# Nanobody mutations at a helix and strand surface of YjiA

A tyrosine side chain, projecting from a β-strand beside a helix, marked the site studied on the CobW C-terminal domain of the *Escherichia coli* zinc chaperone YjiA. The binder was a 125-residue nanobody. All structures and outcomes described here were predicted by a structural model and, though plausible, were not verified by measurement.

Target sequence: ISSIVVELDYPVDISEVSRVMENLLLESADKLLRYKGMLWIDGEPNRLLFQGVQRLYSADWDRPWGDEKPHSTMVFIGIQLPEEEIRAAFAG

Starting nanobody: EVQLLESGGGEVQPGGSLRLSCAASGFSFSVAIVSWYRQAPGKQREWVSTIHLFLSPKYAESVKGRFTISRDNAKNTLYLQMSSLRAEDTAVYYCAKLAVFNIGPDDSASEADYWGQGTLVTVKP

In silico complex, binder last:
Amino acid sequence: ISSIVVELDYPVDISEVSRVMENLLLESADKLLRYKGMLWIDGEPNRLLFQGVQRLYSADWDRPWGDEKPHSTMVFIGIQLPEEEIRAAFAG
Amino acid sequence: EVQLLESGGGEVQPGGSLRLSCAASGFSFSVAIVSWYRQAPGKQREWVSTIHLFLSPKYAESVKGRFTISRDNAKNTLYLQMSSLRAEDTAVYYCAKLAVFNIGPDDSASEADYWGQGTLVTVKP
């Protein structure tokens, strides 16, 4: 079992995140046990939260950033996850 | 509050086309995961199509190649373009906002937390 944490300190484009997540979920669905994230979405005042257990996931808006310094944190927990591929997919 | 309002239903001949619309409000539409479901007379409600946050749009096998789901985030509107309609497509079509989404080949395990009132599509025999 392995754990991968990805942190980004810039606002992300939801279209780019969606493309990366689609590739990850389709390629690694059988190896990915849990995943979650808090995302700083470009142009959105609120945090986007997502979480999943195996093949089921949910996402919704959370509270606004307000005066907090925005950032993104994502955690992927699974079996023999392709760590280099995952980190490269989110590299700017 | 979350509201979903379907429109565009009507009568159509076999082989015809219709475009359904779902006007959405009360939530951030651009990142929401939204679906179409349908319920034929005397049948249980069935999943038709979902436009996902993280995945490409998904379609029930019975409608693949004939229906296209899309959305216009500027208008907060979900669409279902239906073509090559058949008598078996006759149903009340519902727009739904999903809370839990299935990564697998269909959304049968997905759960909707908000539903529209429905719009009737009738394909004449």

Numbering runs sequentially along each chain, without an antibody scheme, and mutated positions always belong to the binder. The tyrosine, target Y57, lay on a strand running from L56 to W61. In the starting complex, the binder's CDR3 loop paired with this strand, CDR1 met its W61 end, and CDR2 lay against the target's helical stretch from I14 to L26.

## The Y57 strand and the neighbouring helix

The first design combined V to N at position 31, S to Y at position 56 and N to Q at position 102. Binder V31 had rested on target I14, L48 and W61, S56 had hydrogen-bonded to target E22, and N102 had touched target L56. It scored below the starting nanobody, which remained the current lead. No reliable pose emerged, so contacts could not explain the loss.

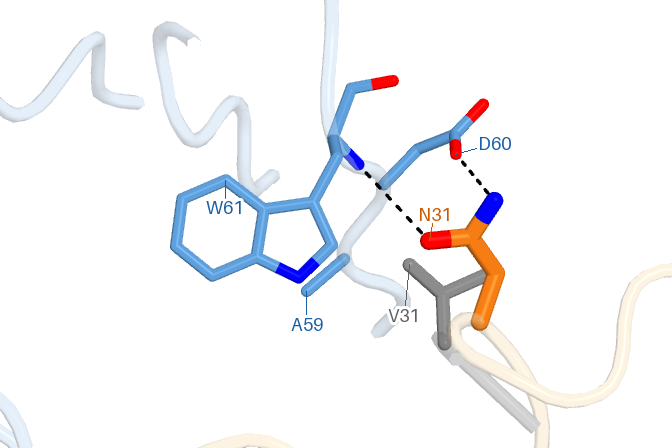
V to N at position 31 near target A59, D60 and W61, with the old side chain gray, the new one orange and target residues blue. Only one of the repeated predictions is pictured each time, with dashes for its possible hydrogen bonds; the text goes by what most predictions agree on, which may be fewer bonds.

The next design paired L to N at position 55 with F to G at position 101. The leucine had lain against target E22, L25 and L26, and the phenylalanine against target Y57 and S58. Predicted binding was improved, and this became the current lead. Binder N55 only grazed the target, G101 kept the backbone hydrogen bond to target Y57, and the backbone of binder L53 gained a bond to that tyrosine. Removing bulk may have let the loops settle around it, though neither mutation was tested alone.

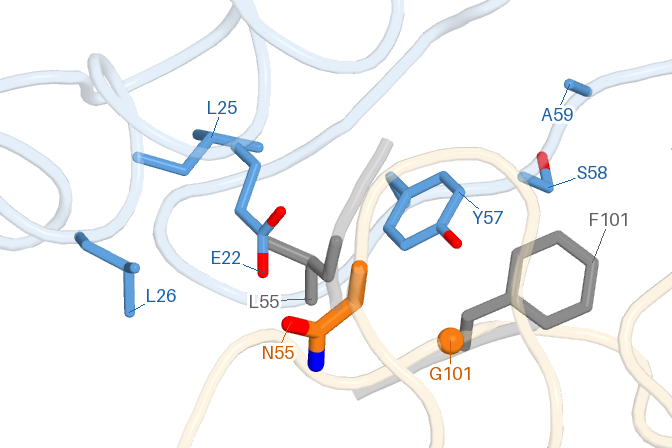
F to G at position 101 and L to N at position 55, with target E22, L25, L26 and Y57.

H to G at position 52, A to G at position 99 and G to L at position 101 followed. Binder H52 and G101 had hydrogen-bonded to target Y57, which binder A99 had only brushed. The predicted effect was strongly negative. The complex could not be placed reliably, leaving disruption around the tyrosine as a conjecture.

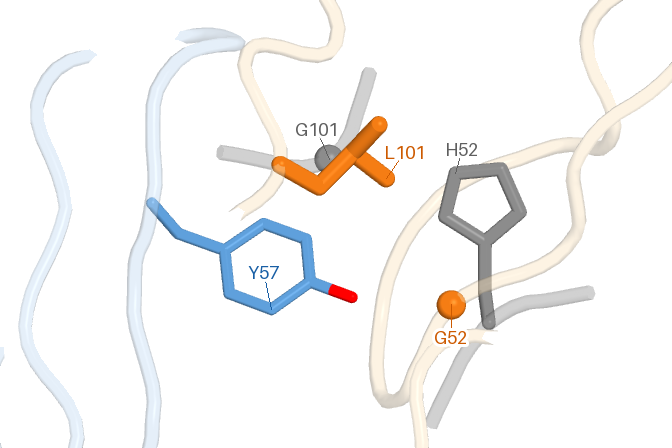
G to L at position 101 and H to G at position 52, beside target Y57.

Another design carried H to M at position 52, P to G at position 105 and D to P at position 107. Only the histidine had held a steady contact, its hydrogen bond to target Y57. Predicted binding was essentially unchanged, and the current lead was kept. Binder M52 packed against the tyrosine, so nonpolar contact may have offset the lost bond.

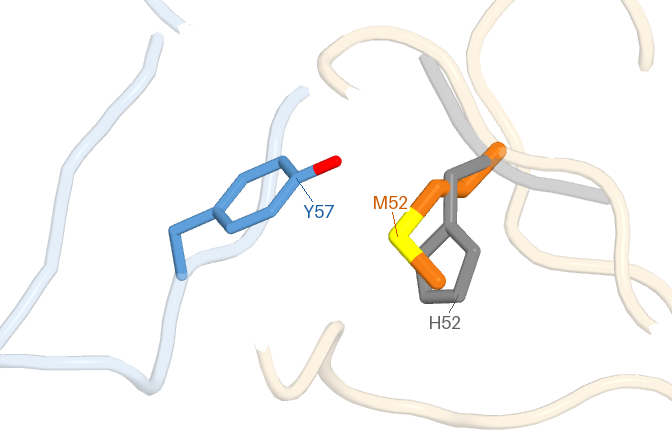
H to M at position 52, beside target Y57.

V to G at position 31 was tested alone, at a CDR1 residue that had touched target L48, D60 and W61. The design scored below the current lead. Glycine made only faint contact with target A59, D60 and W61, suggesting that the valine usefully covered this partly hydrophobic patch.

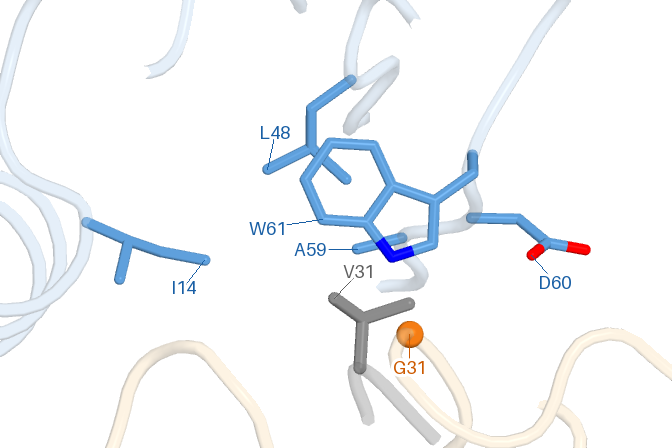
V to G at position 31, with target I14, L48, D60 and W61.

S to V at position 30, F to M at position 54 and I to V at position 103 were made together. The serine had hydrogen-bonded to target W61, the phenylalanine had contacted target S18, M21, F50 and Y57, and the isoleucine had lain on target L25, L26 and Y57. The predicted effect was about neutral, and the design was not adopted. Binder M54 and V103 preserved much of the hydrophobic packing, while V30 hardly reached target W61. Gains and losses may have cancelled.

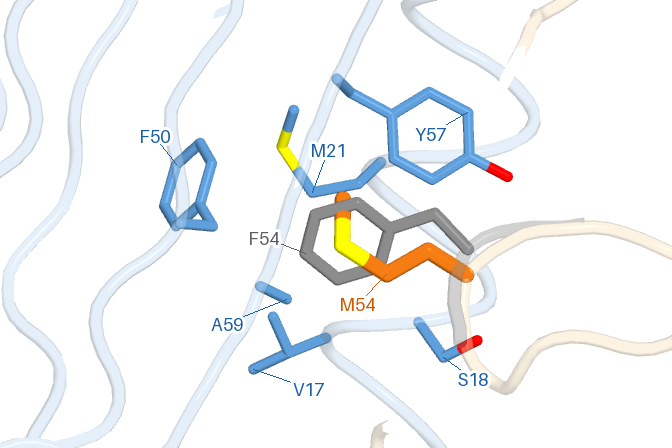
F to M at position 54, among target S18, M21, F50 and Y57.

I to V at position 103 was then made by itself. Besides packing between helix and strand, the isoleucine had paired its backbone with that of target R55. This design scored above the current lead and replaced it. Valine retained those contacts and added a further backbone hydrogen bond to target R55, perhaps because the shorter branched side chain let CDR3 sit closer.

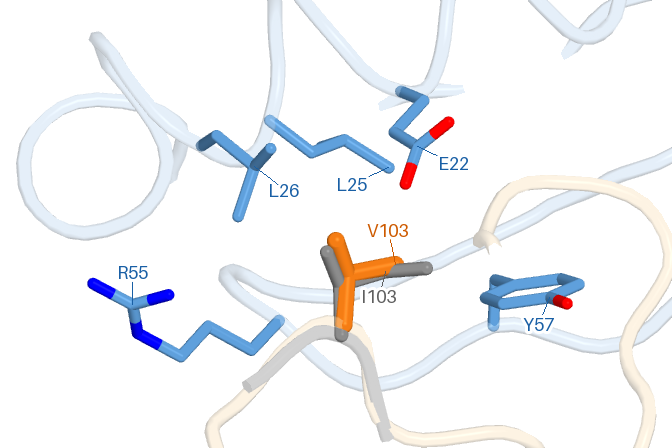
I to V at position 103, with target L25, L26, R55 and Y57.

## The W61 patch and the contacts around Y57

V to M at position 31 was coupled with N to Y at position 102. The valine had contacted target D60 and W61, and the asparagine target L56. Predicted binding was reduced. Binder M31 additionally reached target I14 and L48, and Y102 reached target R55, but binder H52 lost its hydrogen bond to target Y57. The larger side chains may have shifted the loops while adding contact.

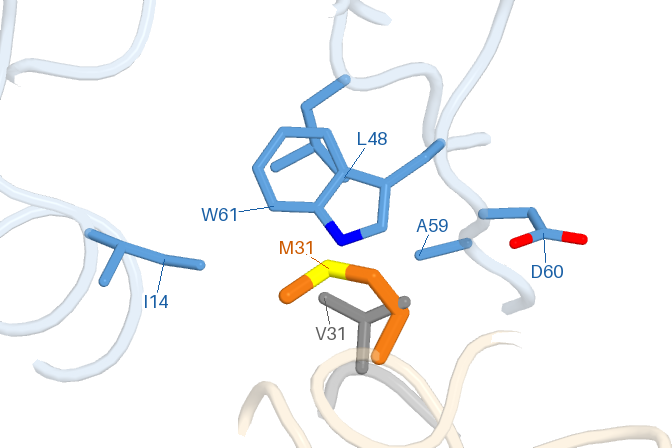
V to M at position 31, with target I14, L48, D60 and W61.

S to I at position 30 and V to H at position 31 altered neighbours that had both engaged target W61, by hydrogen bonding and packing respectively. The design scored far below the current lead. Its pose was too uncertain to interpret, although the result fitted a preference for compact residues in this part of CDR1.

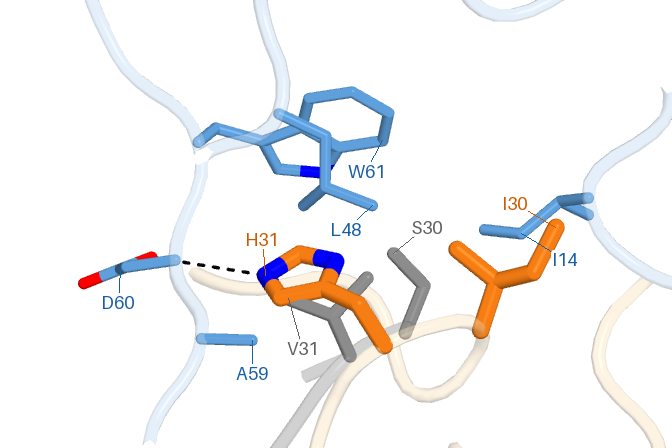
V to H at position 31 and S to I at position 30, near target L48, D60 and W61.

The following design contained L to I at position 53, F to Y at position 54 and G to A at position 104. The leucine had packed against target I14, the phenylalanine against target M21, F50 and Y57, and the glycine had skimmed target R55. The predicted effect was negative. Binder I53 still touched target I14 and A104 leaned on target R55, but Y54 lacked the contact with target F50, and both mutated CDR2 residues lost their backbone bonds to target Y57. The added hydroxyl may have suited the nonpolar pocket poorly.

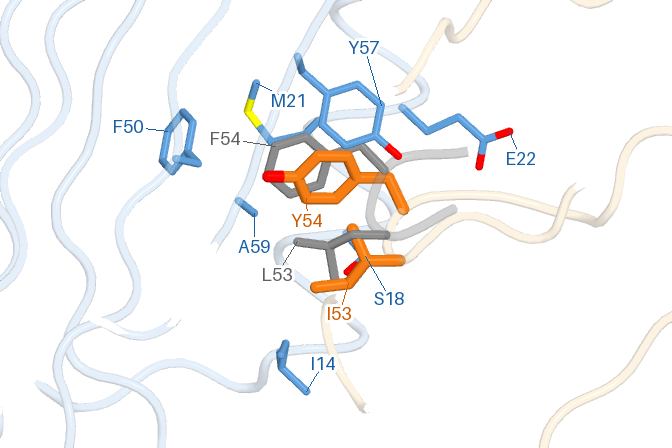
F to Y at position 54 and L to I at position 53, with target I14, S18, M21, F50 and Y57.

A to E at position 109 changed a CDR3 residue with no persistent target contact. Predicted binding stayed about level, and the mutation was not carried forward. The glutamate also stayed clear of the target, which probably explained why its charge was tolerated, although binder H52 lost its bond to target Y57.

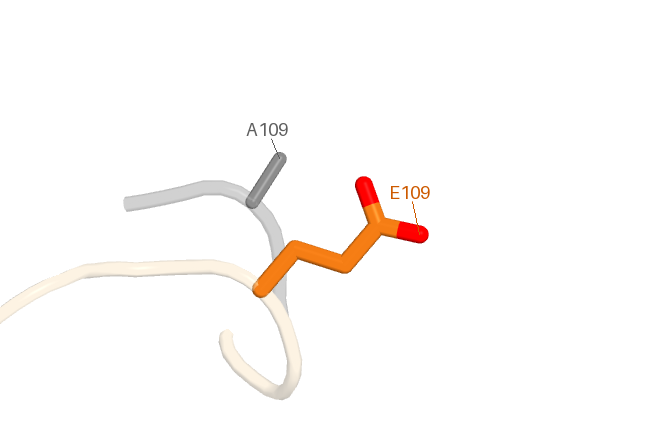
A to E at position 109, with no target residue near enough to draw.

S to V at position 28, H to W at position 52 and V to W at position 103 involved all the CDR loops. The serine had hydrogen-bonded to target D60 and the histidine to target Y57, while the valine had sat against target L25, L26 and Y57. Predicted binding was sharply reduced. No dependable structure resulted, so crowding by the tryptophans remained only a plausible cause.

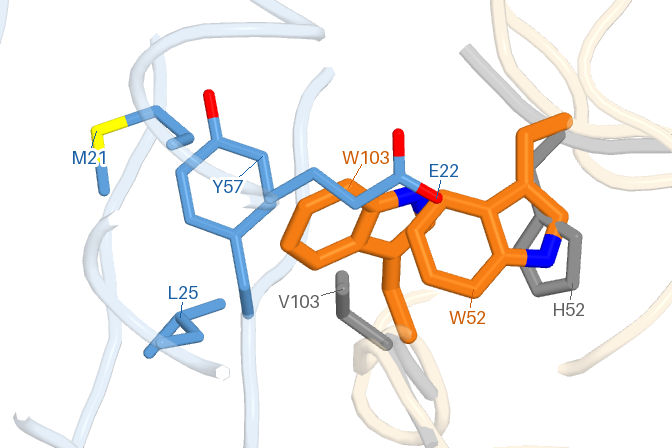
V to W at position 103 and H to W at position 52, near target M21, E22, L25 and Y57.

## The R55 loop and the M21–F50 pocket

G to W at position 104 replaced a residue that had only lightly touched target R55. The design scored below the current lead. Tryptophan packed against target L26 and R55, but across the interface binder S28 and V31 lost contacts with target D60, and binder S30 its bond to target W61. Accommodating the ring may have tilted the nanobody.

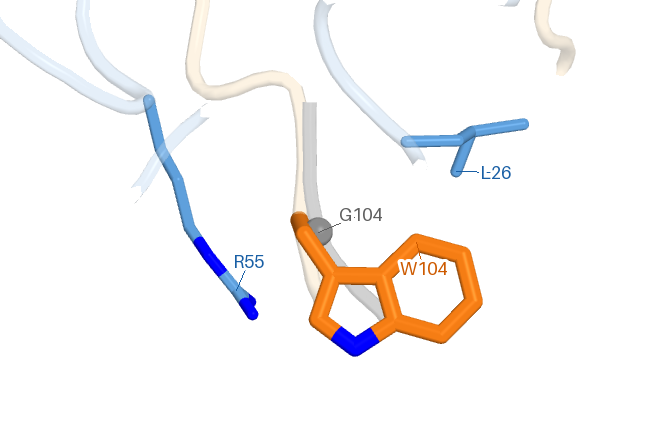
G to W at position 104, beside target L26 and R55.

F to Y at position 54 was next paired with G to Q at position 104. The phenylalanine had occupied the pocket of target M21, F50 and Y57, and the glycine had bordered target R55. Predicted binding was reduced. Binder Q104 hydrogen-bonded to the arginine, but Y54 lay outside the pocket, on target I14, S15 and S18, again suggesting that a hydroxyl was hard to bury there.

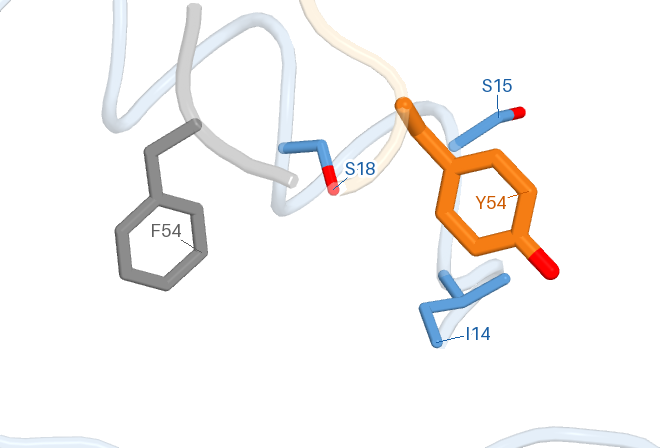
F to Y at position 54, with target I14, S15 and S18.

G to D at position 104 put an acidic group where glycine had grazed target R55. The predicted effect was negative. A salt bridge to the arginine formed, yet CDR1 lost the same contacts as with tryptophan at this position. Since such different side chains both scored lower, glycine's small size or backbone freedom probably mattered more than added contact.

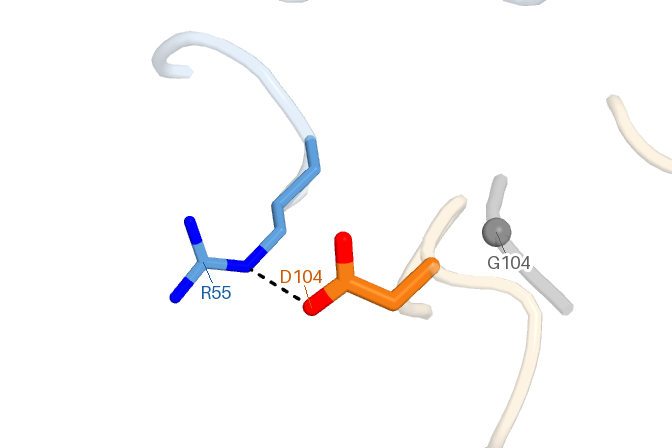
G to D at position 104, beside target R55.

F to H at position 54 came with G to Y at position 101. The phenylalanine had filled the pocket by target M21 and F50, and the glycine had paired with the backbone of target Y57. This combination scored below the current lead. Binder Y101 kept the pairing and bonded to target E22, while H54 moved onto target S18, R19 and E22. Vacating the hydrophobic pocket was a likely cost, though renewed bulk at position 101 may have contributed.

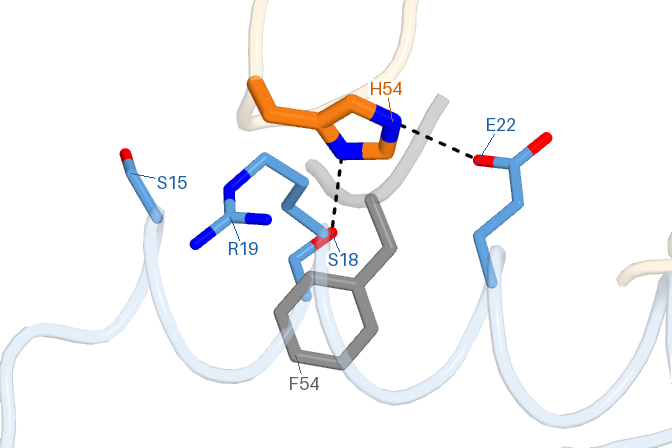
F to H at position 54, with target S15, S18, R19 and E22.

## The interface rim and CDR2

A to P at position 99, A to D at position 109 and A to V at position 112 all fell in CDR3. Binder A99 had been in marginal contact with target Y57 and S58, and the others had no steady partner. Predicted binding was improved, and all three mutations entered the current lead. Binder P99 merely brushed target S58, and D109 and V112 stayed off the target, so contacts did not explain the gain. An effect on loop shape or stiffness was possible.

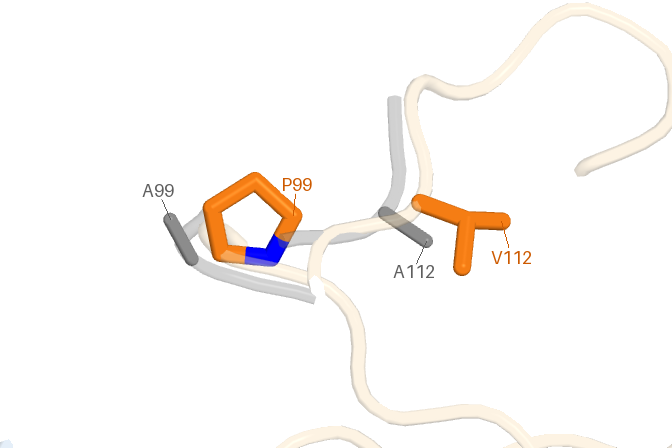
A to P at position 99 and A to V at position 112, with no target residue within drawing range.

I to T at position 33, K to Q at position 58 and P to S at position 105 were introduced together. Only the isoleucine had steadily touched the target, at Y57. The design scored above the current lead and took its place. Binder T33 scarcely met the tyrosine and the other new residues made no lasting contact, but binder S28 gained packing against target D60 and W61 and a bond to the latter's backbone. CDR1 may have seated better, though no single mutation could be credited.

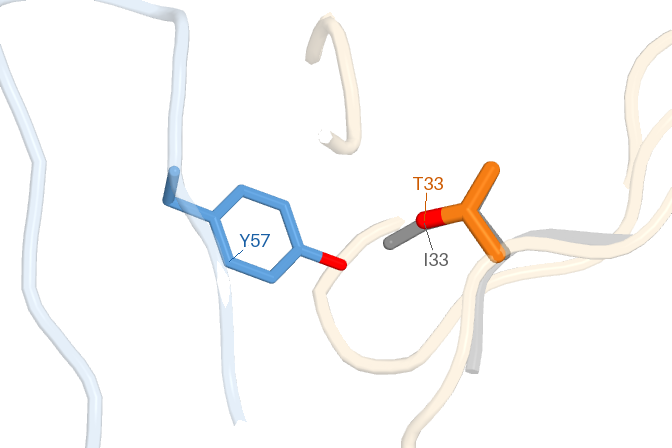
I to T at position 33, beside target Y57.

F to V at position 54 was combined with N to K at position 55. The phenylalanine had packed among target M21, F50 and Y57, and the asparagine had just reached target E22. The predicted effect was strongly negative. Binder V54 still touched the pocket and K55 lay against target E22, but binder H52 lost its bond and packing with target Y57, and binder L53 its packing there. Valine may have underfilled the pocket, or the longer lysine may have displaced CDR2.

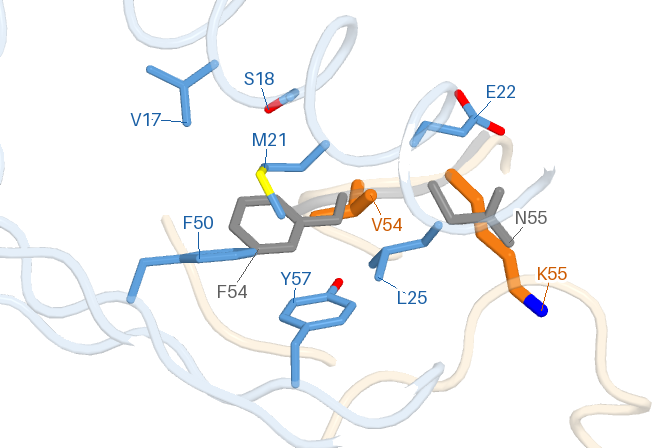
F to V at position 54 and N to K at position 55, with target M21, E22, F50 and Y57.

## The interface as a whole

The best design was the lead that acquired T33, Q58 and S105, having inherited N55, P99, G101, V103, D109 and V112. It scored far above the starting nanobody, and its interface was predicted with confidence.

Final nanobody: EVQLLESGGGEVQPGGSLRLSCAASGFSFSVATVSWYRQAPGKQREWVSTIHLFNSPQYAESVKGRFTISRDNAKNTLYLQMSSLRAEDTAVYYCAKLPVGNVGSDDSDSEVDYWGQGTLVTVKP

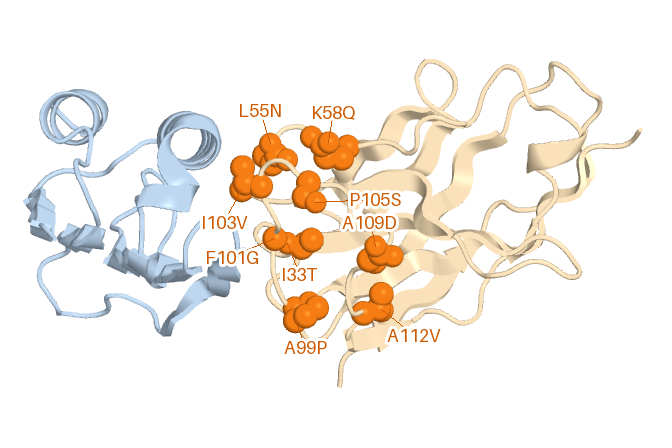
The final complex, with the target pale blue, the binder pale orange and side chains that differ from the start as orange spheres.

The predictions favored a binder that enclosed target Y57 and paired closely with its strand. In CDR3, binder G101 and V103 made backbone bonds to target Y57 and R55 respectively, with the compact valine also covering target L25 and L26. Glycine was preferred at position 104. In CDR2, binder H52 bonded to target Y57, although methionine was tolerated in one combination. Binder L53 covered target I14, binder S56 bonded to target E22, and position 54 suited a large nonpolar side chain, phenylalanine or possibly methionine, against target M21 and F50. In CDR1, the small polar S28 and S30 and the compact hydrophobic V31 held the patch around target D60 and W61.

The clearest things to avoid, each shown by single mutations, were removing the side chain at position 31 and adding one at position 104. Combined mutations also argued, less directly, against polar or small residues at 54, larger or polar ones at 31, glycine or tryptophan at 52, and bulk at 101 or 103. Overall, the predictions favored a close fit around the target's tyrosine over extra contacts from larger side chains.